The site on this bacterial DUF2249 domain-containing protein poses a mixed chemical problem. A helical face interleaves greasy and aromatic side chains with histidine, glutamine and glutamate, and a strand beside it offers more rings along with backbone groups that can hydrogen-bond. A binder has to cover the nonpolar surface while giving partners to the polar atoms it buries. All structures here are computed, and every statement about binding is a prediction from a modeled interface, with nothing measured.

Target: MTTSFAATVNATEYPPHLKHKVIFETFDGLKAGEAMLLVNDHDPMPLHYQFELERPGIYEWEYIEKGPEWFRIRIGRIDGSSANA

Starting antibody Fv: VH: EVQLQESGPSLVKPSQTLSLTCSVTGDSVSSGGWSWIRKFPGNKLEYMGYITSNGNTFYHPSLKSRISITRDTSKNQYYLQLNSVTTEDTATYYCASISNGVWGAGTTVTVSS VL: DIVLTQSPATLSVTPGDSVSLSCRASQSVDDILHWYQQKSHESPRLLIKYASESLSGIPSRFSGSGSGTDFTLSINSVETEDFGMYFCQQIGGWPLTFGGGTKLEIK

Folding the sequences together gives this model.
Amino acid sequence: MTTSFAATVNATEYPPHLKHKVIFETFDGLKAGEAMLLVNDHDPMPLHYQFELERPGIYEWEYIEKGPEWFRIRIGRIDGSSANA
Amino acid sequence: EVQLQESGPSLVKPSQTLSLTCSVTGDSVSSGGWSWIRKFPGNKLEYMGYITSNGNTFYHPSLKSRISITRDTSKNQYYLQLNSVTTEDTATYYCASISNGVWGAGTTVTVSS
Amino acid sequence: DIVLTQSPATLSVTPGDSVSLSCRASQSVDDILHWYQQKSHESPRLLIKYASESLSGIPSRFSGSGSGTDFTLSINSVETEDFGMYFCQQIGGWPLTFGGGTKLEIK
Repeated sequence: MTTSFAATVNATEYPPHLKHKVIFETFDGLKAGEAMLLVNDHDPMPLHYQFELERPGIYEWEYIEKGPEWFRIRIGRIDGSSANA
Repeated sequence: EVQLQESGPSLVKPSQTLSLTCSVTGDSVSSGGWSWIRKFPGNKLEYMGYITSNGNTFYHPSLKSRISITRDTSKNQYYLQLNSVTTEDTATYYCASISNGVWGAGTTVTVSS
Repeated sequence: DIVLTQSPATLSVTPGDSVSLSCRASQSVDDILHWYQQKSHESPRLLIKYASESLSGIPSRFSGSGSGTDFTLSINSVETEDFGMYFCQQIGGWPLTFGGGTKLEIK
């Protein structure tokens, strides 16, 4: 029920050319086990693909709210190295 | 190196389900994201969808009602299911690794009665 | 959908020529655009990612440039193994889309 986030980014507050930078810098600042909340006014499917391309195996993607007006996604940081032991 | 190999039928009848398998070697299917792409006669490419390292799936809007992408981590394979095919689904189907940029050789599927 | 328009559709050249292939997007994709090569009877091969980022194993004669809506793939001194199809792909919008391709063929 209660979800704790280390950071929140509302993508609608940024011009398009800054969205990727802000989101990925925020994610890179998370510690393993922490998560950020992404808020957007449409399903950010290209961003999800970019996470698979750029940060494979170290992130989690979970919809907290999936439209129609607002999308809220939990993007969690995991320690990819522990999965190989 | 990561290698991908498509397998499945080369001929499917209209209204049936097209089922393809991608066998992955050199990487775990659970550690990255995996795509299905098709190339129509005339060299037009369409990105059909993908499955993420977390098991989430995302599909081209025009296919959303009839496509399914799944995986089996124990076999290190992932799959395409395309329901209710028509002759317009005739294409070469490729599986691909998102993070590695590596594609399979492709498998040509003809939809014909 | 973001439409990628590649030009020319066919480019006929002699080995040793230098060429440029164009990809234009119907709306900005920033620099989130990839270039692929597909030779006859082969799978596509990623040449350039993020408009201009070089990849290990790709000859240095291939380079990319552009941002926003206008992108160029350049091949310096075309070699005989370079003939084939070239596609751009955008990853800035959903659904992901490809250009229609440019066929590079021997003159």

Binder residues carry H: for the heavy chain or L: for the light chain, and residues without a prefix belong to the target. Numbering is sequential along each chain and follows no antibody scheme. Each design is made from the best one so far, the incumbent, and compared with it.

At the start, H:Tyr47, H:Tyr50, H:Ile98, L:Ile91 and L:Leu96 surround the target's Tyr49. H:Gly33 and H:Ser53 hydrogen-bond to Glu52, L:Tyr50 meets Leu53 and Glu54, and L:Trp94 lies against Met45 and Pro46.

## Design 1: H:Y50E and L:D30Y

All told, the variant with H:Y50E and L:D30Y is predicted to bind about as well as the starting incumbent, which stays. In CDR-H2, H:Tyr50 packs against Tyr49 and hydrogen-bonds to the backbone of Met45 and Tyr49. Glutamate keeps packing and hydrogen bonding with Tyr49, but loses Met45 and brings a negative charge close to Glu52. In CDR-L1, the new tyrosine rests on Pro16, where aspartate only grazes Pro16 and His17. Nearby, H:Phe58 gains Tyr49 and H:Ile98 loses Glu52. Gains and costs may cancel, though the pair cannot be separated.

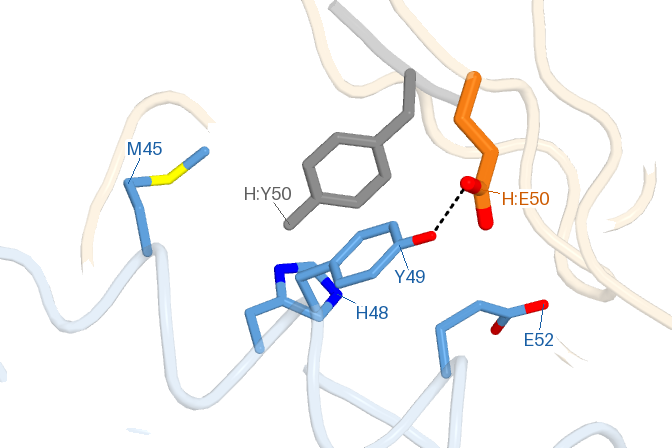
H:Y50E is shown with the old side chain in gray, the new one in orange, and target residues Met45, His48, Tyr49 and Glu52 in blue. The close-ups each come from a single predicted structure, whose polar contacts are dashed; the discussion ignores those that don't recur across predictions.

## Design 2: H:N56I

For H:N56I, the computed result is parity with the incumbent, so the mutation is not kept. Asparagine at this CDR-H2 position hardly reaches His48 and Trp61, whereas isoleucine packs against both. A branched hydrocarbon is a reasonable neighbor for rings, but the added contact brings no clear benefit here.

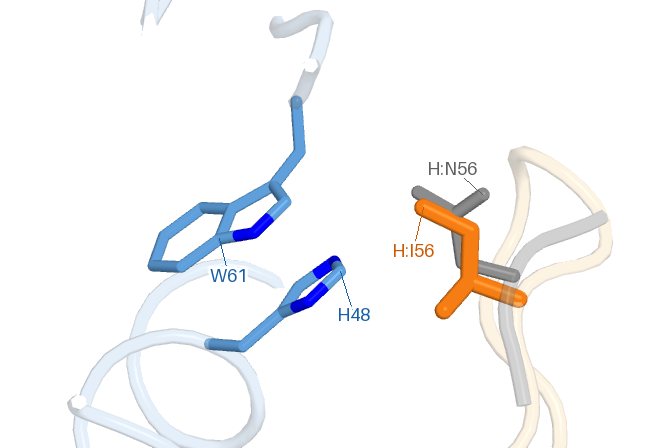
H:N56I is shown with target residues His48 and Trp61.

## Design 3: H:I98Y and L:G92R

The form carrying H:I98Y and L:G92R is expected to grip the target less tightly and is set aside. H:Ile98 in CDR-H3 sits against Tyr49, Glu52 and Leu53, while L:Gly92 in CDR-L3 skims Pro46 and Gln50. The variant has no reliable modeled placement, so its contacts cannot be read. Both mutations add bulk, and crowding at either site is plausible.

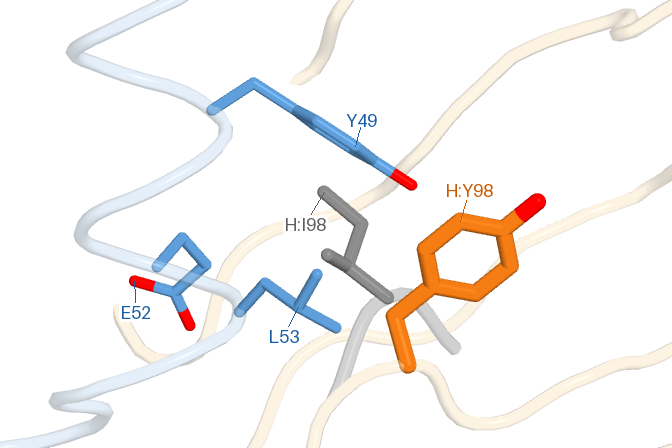
H:I98Y is shown with target residues Tyr49, Glu52 and Leu53.

## Design 4: H:T52N

H:T52N leaves the modeled binder roughly as sticky toward the target as before, and the incumbent stands. Threonine in CDR-H2 packs against His48 and Glu52. Asparagine preserves that packing and hydrogen-bonds to His48, as H:Tyr50 now does too. The new bonds may only repay the cost of taking polar groups out of water.

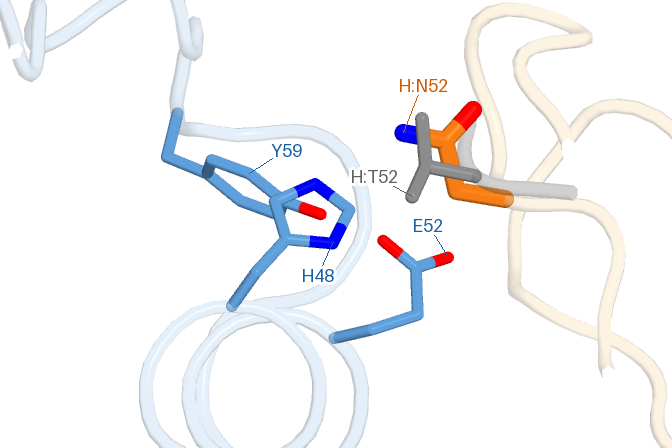
H:T52N is shown with target residues His48, Glu52 and Tyr59.

## Design 5: H:F58Y

Grafting H:F58Y onto the incumbent greatly improves its predicted grip, and this design takes over. Phenylalanine in CDR-H2 packs against Met45, His48 and Tyr63. Tyrosine keeps the ring on Met45 and His48, and its hydroxyl hydrogen-bonds to His48 and Tyr63. H:Asn54 also picks up a bond to the Trp61 backbone. The likely advantage is that the existing ring holds a polar group just where helix and strand both offer partners.

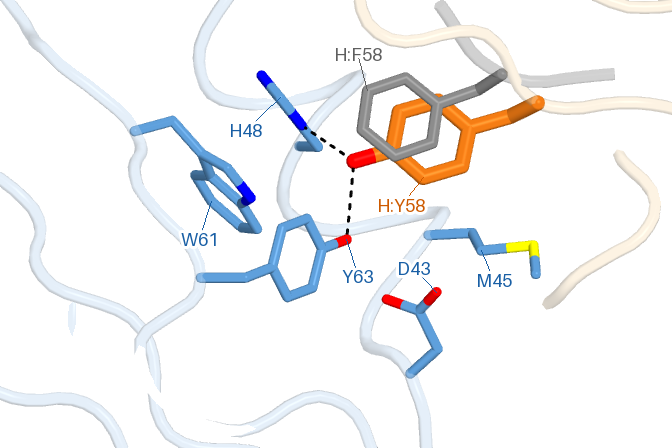
H:F58Y is shown with target residues Asp43, Met45, His48, Trp61 and Tyr63.

## Design 6: H:Y58M and L:I91L

Overall, the variant with H:Y58M and L:I91L is predicted to bind far more weakly and is dropped. Methionine retains only Met45, giving up the packing on His48 and the hydroxyl's hydrogen bonds. In CDR-L3, leucine matches isoleucine, packing against Tyr49 and bonding to Gln50 through its own backbone.

The surroundings shift as well. H:Tyr50 loses the Met45 backbone, L:Ile32 loses Gln50, H:Asn54 moves its backbone partner from Trp61 to Tyr59, and H:Ser53 gains the Gly57 backbone. The contacts point toward the missing tyrosine, although leucine may share the blame.

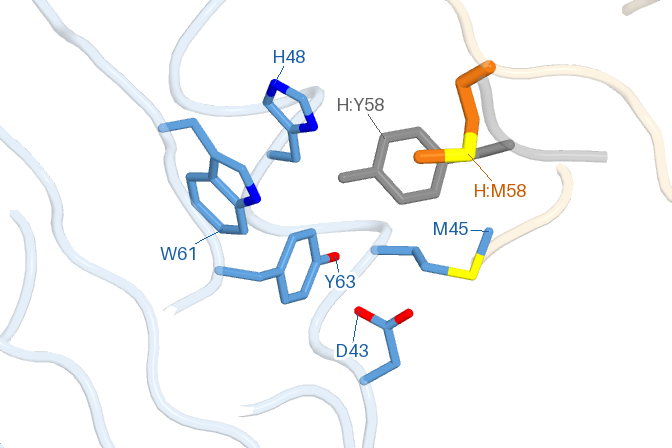
H:Y58M is shown with target residues Asp43, Met45, His48, Trp61 and Tyr63.

## Design 7: H:T52L and H:I98S

With H:T52L and H:I98S, the computed result is a large loss, and neither mutation is kept. The incumbent's threonine contacts His48 and Glu52, and its isoleucine covers Tyr49, Glu52 and Leu53. No trustworthy structure emerges for the variant. Leucine could crowd a polar spot and serine could leave nonpolar surface uncovered, but both ideas are conjecture.

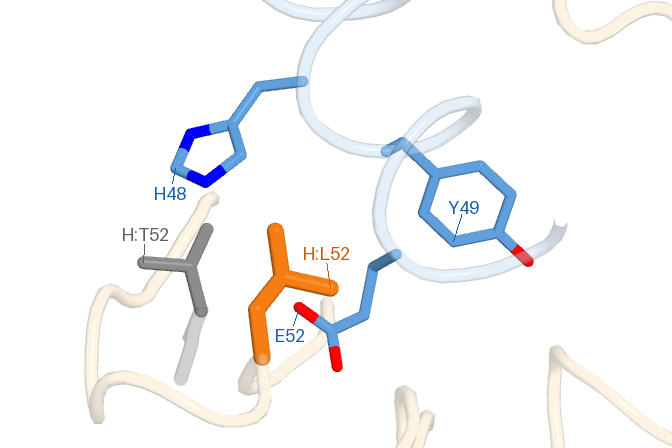
H:T52L is shown with target residues His48, Tyr49 and Glu52.

## Design 8: L:G93D

The L:G93D form is expected to hold the target about as tightly as the incumbent, which remains in place. Glycine and aspartate alike only brush Pro46 from CDR-L3. The carboxylate finds no partner on the target, so this position appears to tolerate a charge without profiting from it.

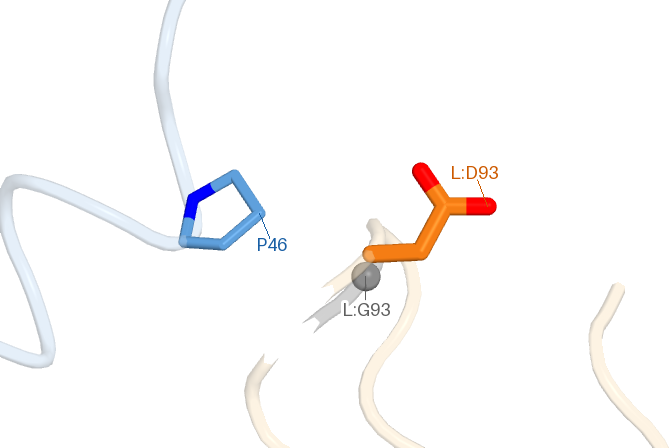
L:G93D is shown with target residue Pro46.

## Design 9: H:I98P and L:I91S

Together, H:I98P and L:I91S make the modeled binder much less sticky, and the design is discarded. Proline still touches Tyr49 but no longer reaches Glu52 or Leu53. Serine keeps contact with Tyr49 and the backbone hydrogen bond to Gln50, which needs no particular side chain. Both mutations shrink the hydrocarbon around Tyr49, so thinner packing is a likely cause, and proline may also constrain CDR-H3.

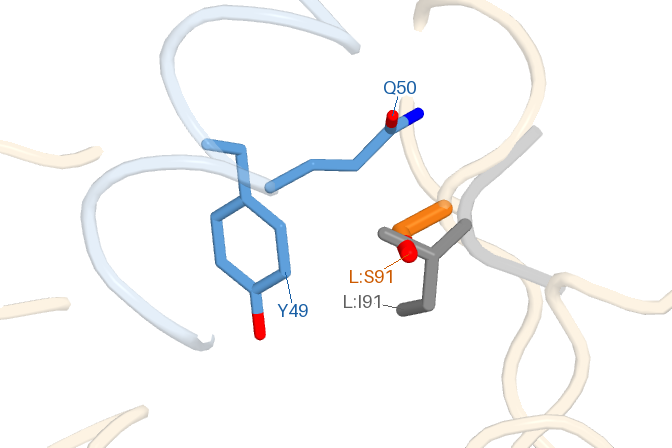
L:I91S is shown with target residues Tyr49 and Gln50.

## Design 10: H:N54Q and H:N56I

Adding H:N54Q and H:N56I improves the predicted grip, and both pass into a new incumbent. At H:54 in CDR-H2, the longer glutamine hydrogen-bonds to the backbone of Tyr59, where asparagine bonds to that of Trp61. At H:56, old and new side chains both pack against His48.

An amide suits a strand edge because it can both donate and accept hydrogen bonds, yet a swap of partners does not clearly explain the gain. H:N56I alone is neutral in design 2, but that background lacks H:Tyr58, so the credit stays with the pair.

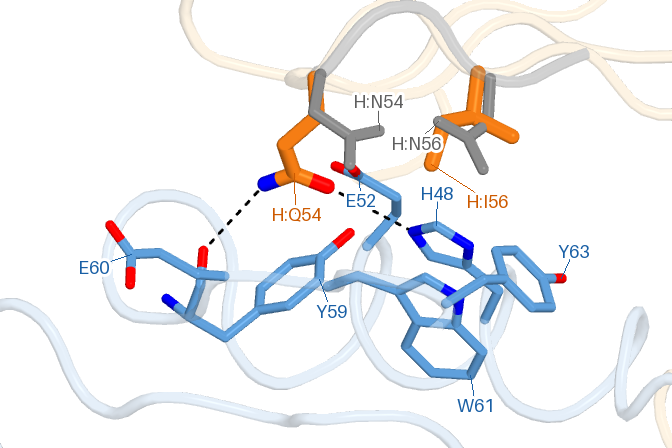
H:N54Q and H:N56I are shown with target residues His48, Glu52, Tyr59, Glu60, Trp61 and Tyr63.

## Design 11: L:I32V

On balance, the L:I32V variant is predicted to bind much as the incumbent does, and it is not adopted. Isoleucine in CDR-L1 packs against His20 and Gln50, while the shorter valine just grazes Gln50. That packing seems to contribute little.

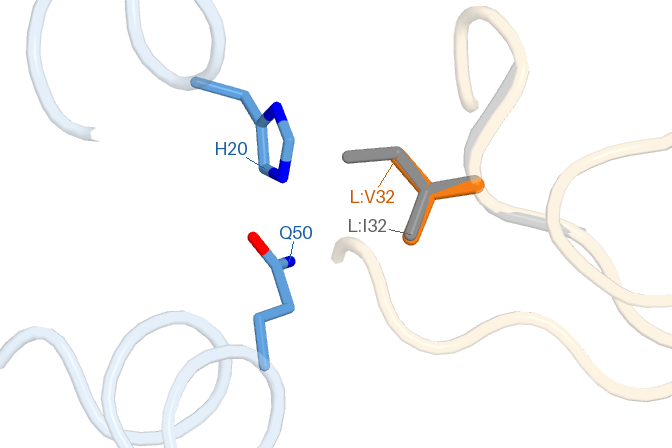
L:I32V is shown with target residues His20 and Gln50.

## Design 12: H:Y58F

For H:Y58F, the computed result is a large loss relative to the incumbent, so tyrosine stays. Phenylalanine still packs against Met45 and His48 but cannot hydrogen-bond to His48 or Tyr63. Because only the hydroxyl is removed, this mirrors design 5 and strongly suggests that its bonds account for tyrosine's advantage.

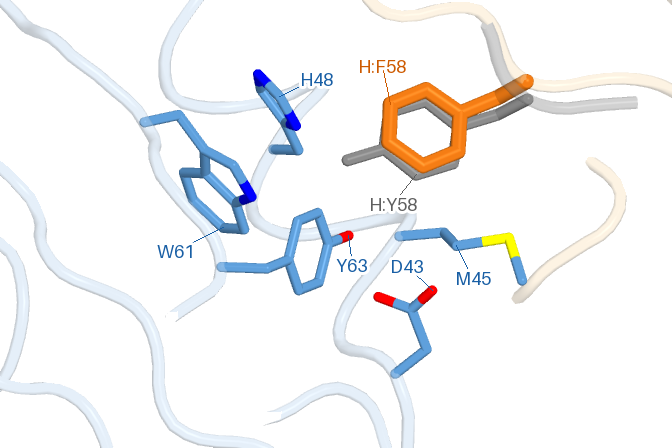
H:Y58F is shown with target residues Asp43, Met45, His48, Trp61 and Tyr63.

## Design 13: H:I56V and L:I91L

The form with H:I56V and L:I91L is expected to grip less tightly and is not carried forward. Valine still packs against His48, and leucine keeps both the Tyr49 contact and the backbone bond to Gln50. These unchanged partners do not explain the loss. A subtler difference in fit, from the shorter valine or the shifted branch of leucine, is possible.

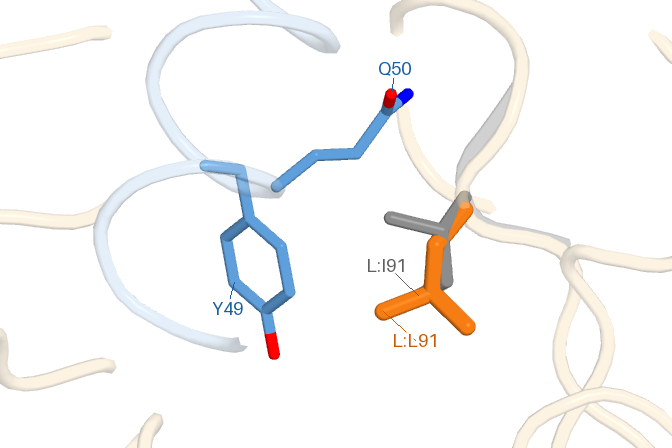
L:I91L is shown with target residues Tyr49 and Gln50.

## Design 14: H:Q54W and H:I98W

H:Q54W with H:I98W renders the binder far less sticky in the prediction, leaving the incumbent unchanged. Tryptophans replace the glutamine bonded to the Tyr59 backbone and the isoleucine lying on Tyr49, Glu52 and Leu53. The modeled complex is too uncertain to give contacts. Either rigid indole may be too large for its place.

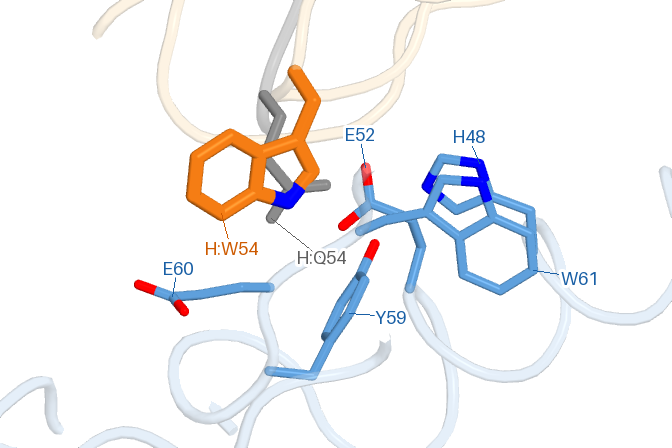
H:Q54W is shown with target residues His48, Glu52, Tyr59, Glu60 and Trp61.

## Design 15: H:S53F and H:I98Y

Grafting H:S53F and H:I98Y onto the incumbent sharply loosens its predicted grip, and both are dropped. In CDR-H2, phenylalanine keeps the backbone bond to Glu52 and packs against Glu52 and Tyr59, but forfeits the bond made by the serine hydroxyl. Tyrosine at H:98 contacts Tyr49 and Glu52 while missing Leu53. H:Gly33 also loses its bond to Glu52, and H:Gln54 its bond to the Tyr59 backbone. Covering a carboxylate with rings while removing its donors is probably costly.

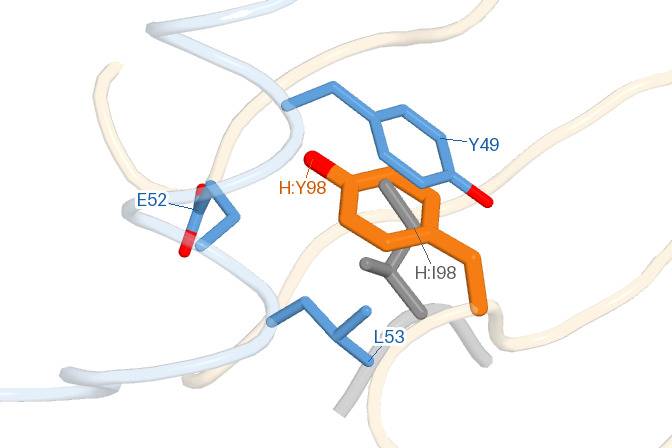
H:I98Y is shown with target residues Tyr49, Glu52 and Leu53.

## Design 16: H:T52S and L:G92D

All told, the variant with H:T52S and L:G92D is predicted to bind more strongly, and it becomes the incumbent. Serine keeps threonine's packing on His48 and Glu52 and adds a hydrogen bond to His48. Aspartate, like glycine, makes only glancing contact with Pro46 and Gln50. H:Gln54 now packs against Trp61, and H:Ile56 against Tyr63.

Losing a methyl group may let CDR-H2 settle closer to the strand. Asparagine also bonds to His48 in design 4 without a gain, so that bond alone is an incomplete explanation, and a contribution from L:G92D cannot be excluded.

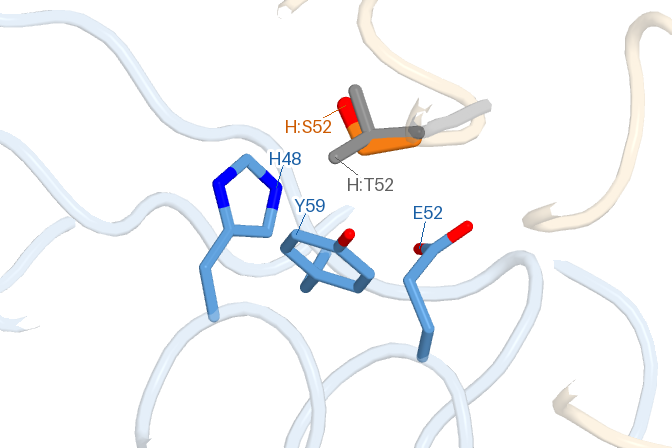
H:T52S is shown with target residues His48, Glu52 and Tyr59.

## The resulting binder

Design 16 is the best overall, with a confidently modeled interface and predicted binding far stronger than at the start. It carries H:T52S, H:N54Q, H:N56I, H:F58Y and L:G92D.

Final sequence: VH: EVQLQESGPSLVKPSQTLSLTCSVTGDSVSSGGWSWIRKFPGNKLEYMGYISSQGITYYHPSLKSRISITRDTSKNQYYLQLNSVTTEDTATYYCASISNGVWGAGTTVTVSS VL: DIVLTQSPATLSVTPGDSVSLSCRASQSVDDILHWYQQKSHESPRLLIKYASESLSGIPSRFSGSGSGTDFTLSINSVETEDFGMYFCQQIDGWPLTFGGGTKLEIK

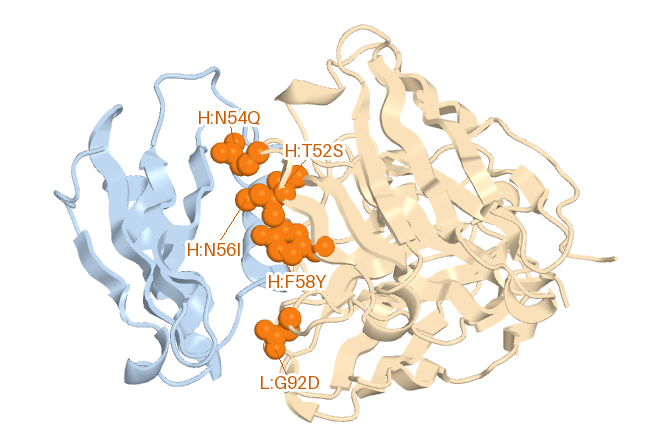
The whole final complex is shown with the target in pale blue, the binder in pale orange, and side chains that differ from the start as orange spheres.

## What this target wants

The predictions most clearly favor tyrosine at H:58, with its ring on Met45 and His48 and its hydroxyl bonded to His48 and Tyr63. In the rest of CDR-H2, they favor a small hydroxyl at H:52 beside His48, glutamine at H:54 along the strand backbone, and isoleucine at H:56 against His48 and Tyr63, though each gains only as part of a pair. Glu52 appears to need its donors, H:Ser53 and the backbone of H:Gly33.

Around Tyr49, the predictions favor keeping the aromatic and aliphatic cluster, especially isoleucine at H:98, which also reaches Leu53, and at L:91. Every design replacing either one fares worse, always with a second mutation present. L:Tyr50 and L:Trp94 hold their contacts from start to finish but are untested, while L:32 and L:93 tolerate the changes tried.

The predictions argue against removing the H:58 hydroxyl and, less firmly, against bulky side chains at H:52, H:53 or H:54 and against resizing H:Ile98. Extra contacts alone do not reliably help, and the clearest modeled gain comes from a well-placed polar group on a side chain that already packs against the target.